The target was the DUF1737 domain-containing protein from Paracoccus onubensis.

Target sequence: MSRIYRLLTEDDTSAFCHKVSAALARGWQLHGSPSISFDAGRGVMRCAQAVTKEIEAEYHPEMKLGQQ

Starting binder sequence: NNARSKFSSAARRRMKNLIMRILEEGSRRAERELTATALGLGGVLAEIRVFLDIVRDVARSGDLNVHLEVDDDASPVAQVMGENFNEVIRELS

In silico complex, binder last:
């Protein structure tokens, strides 16, 4: 059993909600609360959320985890 | 000498005005530098907070059979932090 974490990040728009929802639909679970901060260079708020998942196989770096 | 005294007072006023201009320009430059630093940190703070939460969770569990993937859209800082985390995990496990 391996535990995989993924750090999701996106501008504070509906795209962030869609990215998190897509991860949940693929079997990821939320880890902790979302965080938000201001990107003054781009003039947008940035969001971040950790998600986690357990897999039975040993992790292979070549495989994109967000597509699993 | 009264003429010499007035000249010295005028020279002293010119020196004071020059010093004030130098201090004002230095203050504006310092404010620009501090603002630029704060703007850079603000852009990555959310990612840093979440990364530290992951590190704390791994440390608390003590299970080094873990891997962290950072989103392709994440800042270069977050991507480097994730790569370094995985390298440390690999070296410890």
């Amino acid at each position: 059993m391996s535990r995989i974490y993924r750090l999701l990040t996106e501008d504070d728009t509906s795209a962030f909600c869609h990215k998190v929802s897509a991860a949940l639909a693929r079997g990821w679970q939320l880890h902790g609360s979302p965080s938000i901060s201001f990107d003054a260079g781009r003039g947008v708020m940035r969001c971040a959320q950790a998600v986690t998942k357990e897999i039975e196989a040993e992790y292979h770096p070549e495989m994109k985890l967000g597509q699993q | 000498n009264n003429a010499r005294s007035k000249f010295s007072s005028a020279a002293r006023r010119r020196m004071k005005n020059l010093i004030m201009r130098i201090l004002e320009e230095g203050s504006r430059r310092a404010e620009r530098e501090l603002t630029a630093t704060a703007l850079g940190l603000g852009g990555v703070l959310a990612e840093i907070r979440v990364f530290l939460d992951i590190v704390r969770d791994v440390a608390r569990s003590g299970d080094l059979n873990v891997h962290l993937e950072v989103d392709d859209d994440a800042s270069p800082v977050a991507q480097v932090m994730g790569e370094n985390f995985n390298e440390v995990i690999r070296e410890l496990s």

Every structure and binding outcome described here was computed rather than measured.

My read on the binder mutation p.Glu47Gln was probably no real difference in predicted affinity. In helix 3, glutamate had hydrogen-bonded to the target's Thr9, whereas the uncharged glutamine rested against target Leu7. Neither the charge nor that bond seemed essential, and the starting design remained the running best.

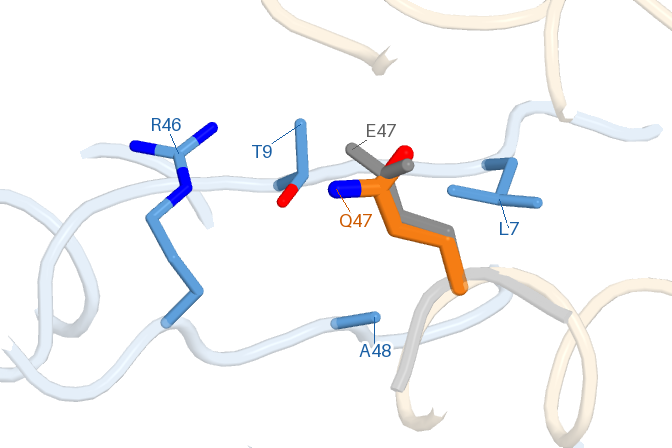
The p.Glu47Gln site is shown with target Leu7, Thr9, Arg46 and Ala48, with the old side chain gray, the new one orange and target residues blue. Dashes in these pictures mark polar contacts in a single prediction; some don't hold up in repeat predictions, and the text doesn't count them.

Basically, p.Leu68Glu pushed predicted binding downward. Leucine, on the binder's strand, had lain against target Tyr5 and Arg6, but glutamate only grazed Tyr5 and Leu7. Binder Asp71 also lost touch with target Leu8, and binder Asp73 lost a backbone hydrogen bond to target Arg46. A charged group, costly to strip of water, probably suited this spot less than a hydrophobic one. The mutation was dropped.

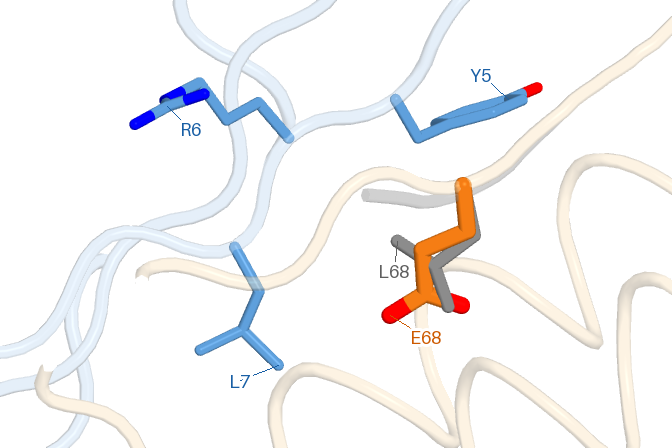
The p.Leu68Glu site is shown with target Tyr5, Arg6 and Leu7.

With p.Ala46Glu, the modelled binder held the target less avidly. The small helix 3 alanine had sat against target Ser35 and Ile36, its backbone hydrogen-bonded to Ser37. Glutamate reached further, to target Cys47 and Ala48, and formed a salt bridge with target Arg46. However, binder Gly42 and Asp73 lost backbone hydrogen bonds, and binder Asp71 fitted less closely against target Lys19. Crowding or partial burial of the charge may have outweighed the new contacts, and alanine stayed.

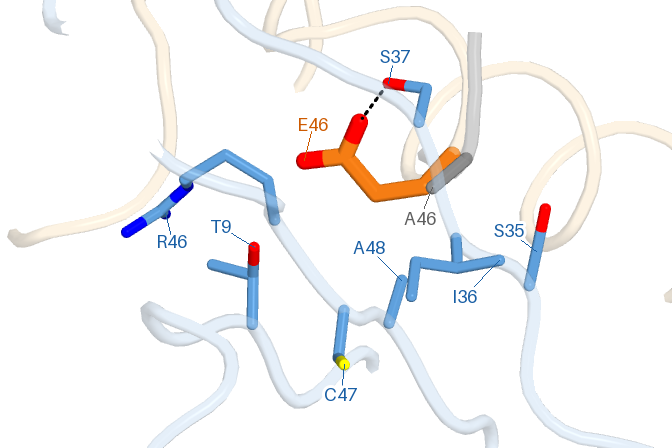
The p.Ala46Glu site is shown with target Thr9, Ser35, Ile36, Ser37, Arg46, Cys47 and Ala48.

With p.Asp57Phe, the binder was predicted to grip the target about the same. This helix 3 aspartate had hydrogen-bonded to target Tyr5 and leaned on His31. Phenylalanine kept only the His31 contact, while binder Val50 slipped away from target Gln49. The ring perhaps made up for the lost bond, but the running best did not change.

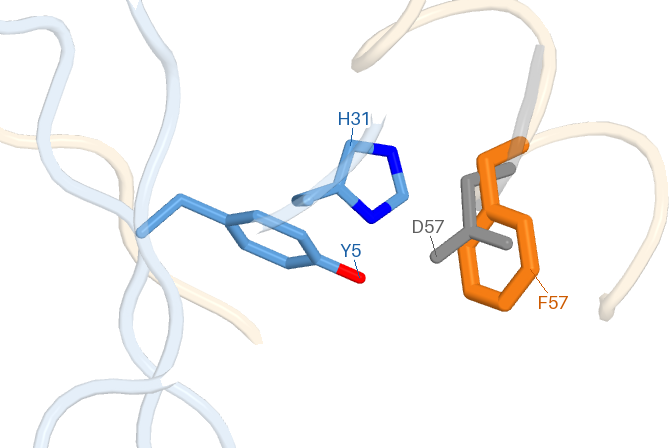
The p.Asp57Phe site is shown with target Tyr5 and His31.

The mutation p.Leu39Val was binding-neutral in the prediction. Both side chains touched target Ala40 from helix 2, so the shorter one apparently sufficed. Leucine was retained.

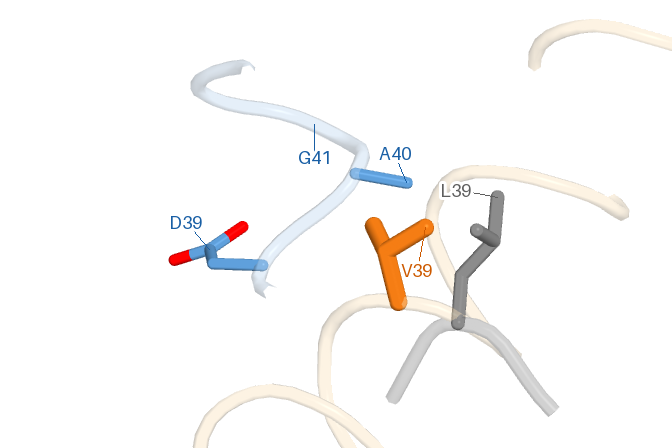
The p.Leu39Val site is shown with target Asp39, Ala40 and Gly41.

I read p.Arg49His as probably making no real difference to computed affinity. From helix 3, arginine had hydrogen-bonded to target Ser35 and the backbone of Ile36, while histidine merely brushed Ser35. The salt bridge between binder Asp71 and target Arg6 also disappeared. These polar links seemed to contribute little overall, and the mutation was not kept.

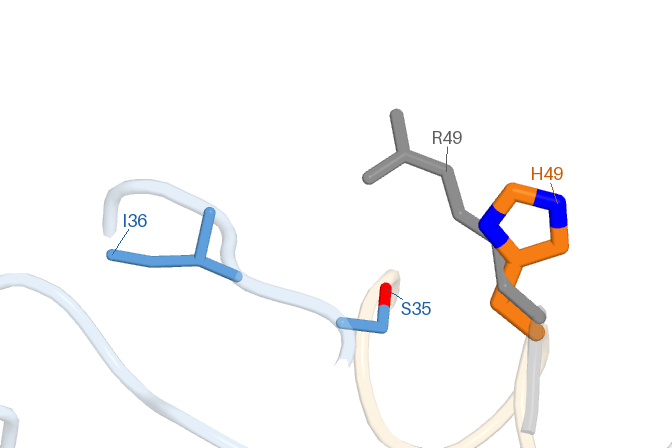
The p.Arg49His site is shown with target Ser35 and Ile36.

In essence, p.Ala78Val moved predicted binding upward. Alanine in helix 4 had made no lasting contact with the target, and valine just reached target Leu7. Meanwhile, binder Leu68 and Asp71 lost their contacts with target Arg6. The larger hydrophobic side chain may have filled space beside Leu7 or steadied the binder's fold, though so faint a contact hardly explained the gain. This design became the running best.

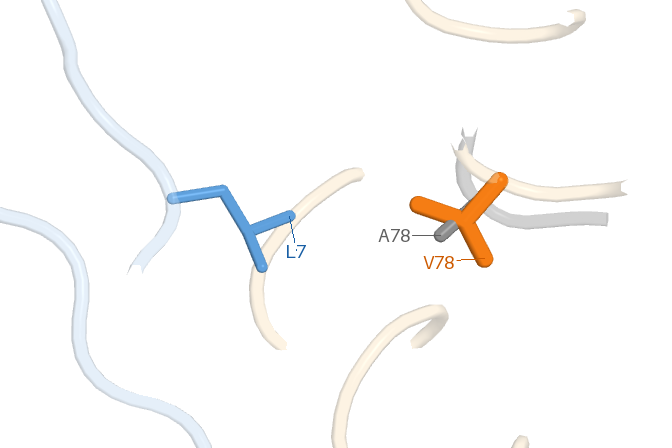
The p.Ala78Val site is shown with target Leu7.

With p.Asp71Ala, the binder was expected to hold the target less avidly. This loop aspartate had formed a salt bridge with target Lys19, hydrogen-bonded to the backbones of Leu7 and Thr9, and nestled against Leu8. Alanine kept only a glancing touch on Leu7. Even the bond between backbones vanished, suggesting that the carboxylate had helped hold the loop in place. Aspartate stayed.

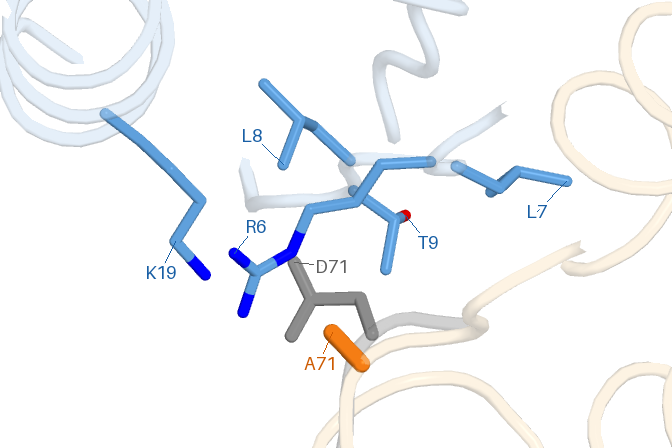
The p.Asp71Ala site is shown with target Arg6, Leu7, Leu8, Thr9 and Lys19.

With p.His67Phe, the modelled grip on the target was about the same. Both residues paired the binder's strand with target Arg3 and Tyr5 through backbone hydrogen bonds, which need no particular side chain. Phenylalanine added a contact with target Tyr59 without evident benefit, and was not adopted.

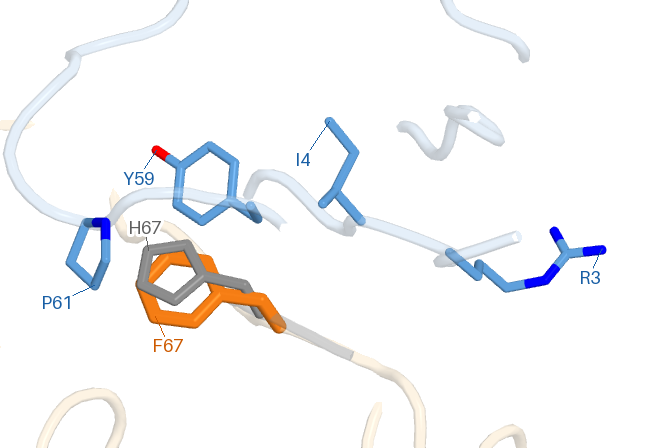
The p.His67Phe site is shown with target Arg3, Ile4, Tyr59 and Pro61.

The mutation p.Arg13Gln was computed to be neutral for binding. Neither residue at this helix 1 position engaged the target, so removing the charge seemed immaterial. The running best stood.

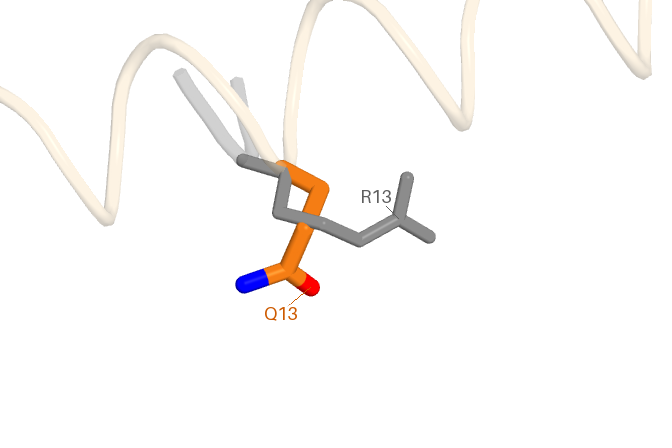
The p.Arg13Gln site is shown with the old binder laid onto the new pose and no target residue near enough to draw.

My reading of p.Met20Arg was probably no real change in predicted affinity. Also in helix 1, methionine and arginine both stayed clear of the target, which likely explained why an added charge was tolerated. Methionine remained.

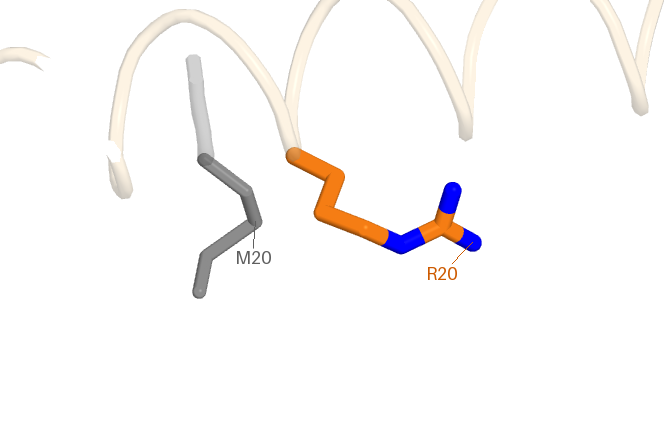
The p.Met20Arg site is shown with the old binder overlaid on the new pose and no target residue within drawing range.

Basically, p.Val66Thr left predicted binding where it was. Valine on the binder's strand had rested against target Tyr5, whereas the similarly shaped but polar threonine hydrogen-bonded to the backbone of target Arg3. Binder His67 lost its own bond to Arg3, and binder Leu68 regained contact with target Arg6. The exchanges appeared to cancel, and valine was kept.

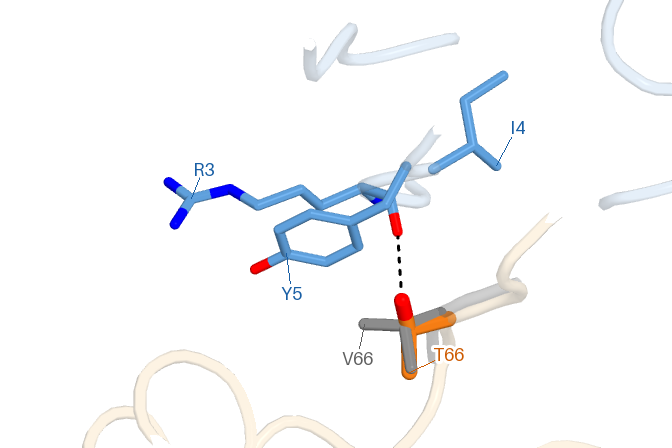
The p.Val66Thr site is shown with target Arg3, Ile4 and Tyr5.

With p.Leu39Ala, the modelled binder held the target much as before. Alanine preserved both the contact and the backbone hydrogen bond that leucine had made with target Ala40. As with valine earlier, side-chain length seemed unimportant here, and the running best was unchanged.

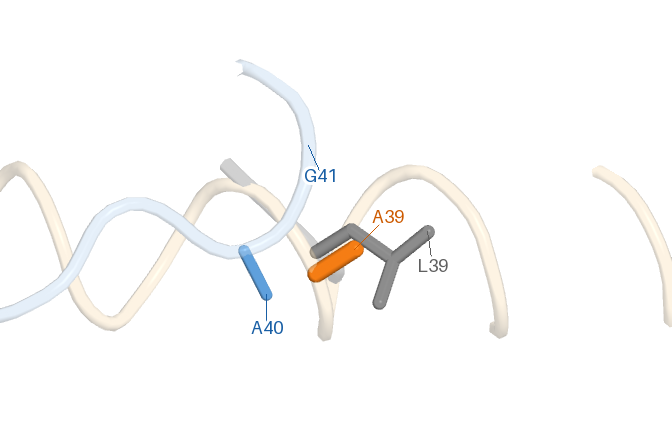
The p.Leu39Ala site is shown with target Ala40 and Gly41.

With p.Arg49Thr, the binder's predicted grip stayed about the same. Threonine gave up arginine's hydrogen bonds to target Ser35 and Ile36 and simply sat against Ser35, while binder Leu39 picked up a contact with target Gly41. This echoed the histidine result, suggesting that arginine was dispensable. The mutation was not carried forward.

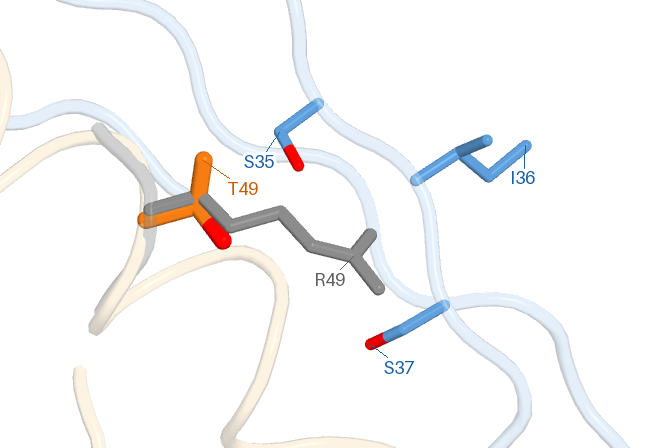
The p.Arg49Thr site is shown with target Ser35, Ile36 and Ser37.

The mutation p.Gly40Asp was neutral for predicted binding. Glycine in helix 2 had skimmed target Asp39 and Gly41, and aspartate made no persistent contact. Binder Leu39 no longer lay against target Ala40, and binder Arg49 lost its bond to target Ile36. This edge of the interface seemed able to loosen at little cost, and glycine stayed.

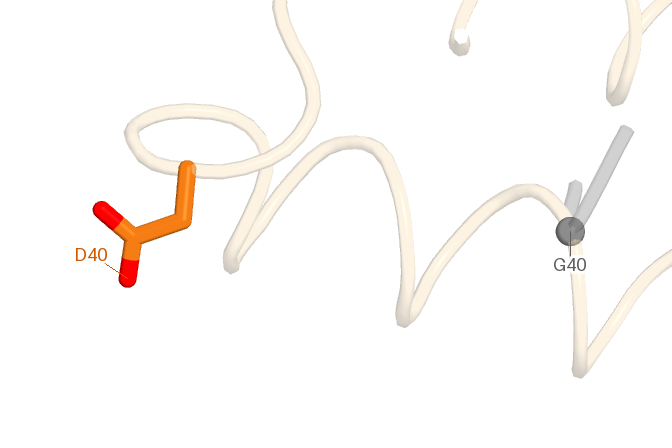
The p.Gly40Asp site is shown with the old binder superimposed on the new pose and no target residue close enough to include.

My read on p.Arg29Glu was a probable gain in predicted affinity. Neither residue at this helix 2 position held any contact with the target, but the interface shifted elsewhere. Binder Val44, Ala46 and Leu68 gained contacts with target Asp39, Ser37 and Arg6, respectively. Binder Leu39 drew away from target Ala40, and binder Gly42 and Gly43 lost backbone hydrogen bonds to target Ser37 and Phe38. The charge reversal may have acted indirectly, through the binder's fold or overall electrostatics, but the contacts did not establish a cause. This design became the running best.

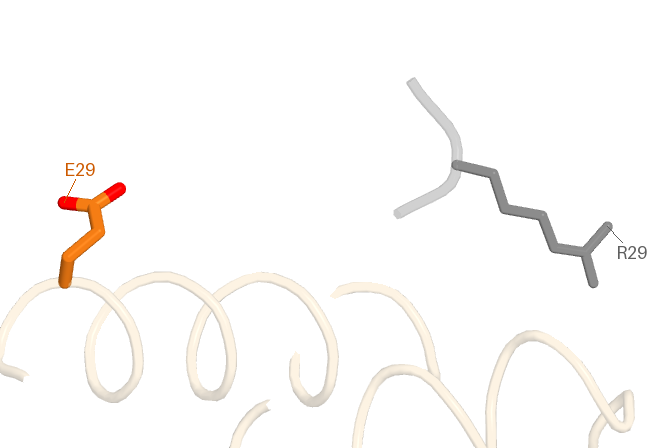
The p.Arg29Glu site is shown with the old binder laid over the new pose and no target residue near enough to appear.

The best design overall was therefore p.Arg29Glu/p.Ala78Val. It was predicted to bind far better than the starting design, with a confidently modelled interface.

Final binder sequence: NNARSKFSSAARRRMKNLIMRILEEGSREAERELTATALGLGGVLAEIRVFLDIVRDVARSGDLNVHLEVDDDASPVVQVMGENFNEVIRELS

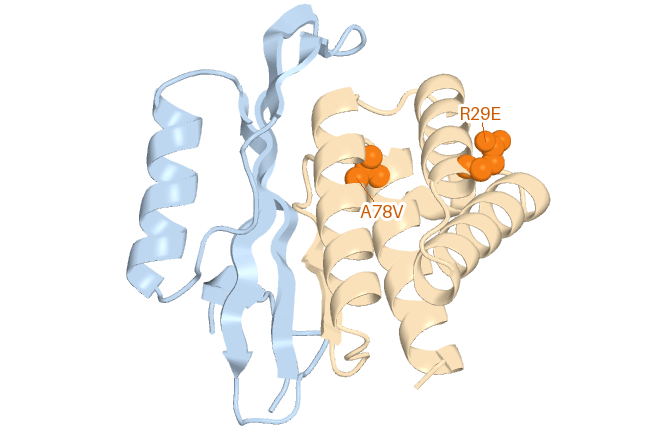
The whole final complex is shown with the target pale blue, the binder pale orange and the side chains that differ from the start as orange spheres.

For this target, the predictions favored a binder strand whose backbone, at His67 and Glu69, paired with target Arg3, Tyr5 and Leu7. They favored hydrophobic leucine at binder position 68, against target Tyr5 and Arg6, and aspartate at 71, by target Lys19 and the Thr9 backbone. On helix 3, small Ala46 suited the target's Ser35 to Ser37 stretch. Binder Val50, Ile54 and Val58 supplied hydrophobic contact across target Tyr5, Leu7 and Ala48 to Ala50, although they were never varied.

The predictions also favored valine at binder position 78 and glutamate at 29, both with little or no direct contact. Binder positions 13, 20, 39, 40, 47, 49, 57, 66 and 67 tolerated the substitutions tried. What they disfavored was glutamate at 46 or 68, even where it added a salt bridge, and trimming Asp71 to alanine.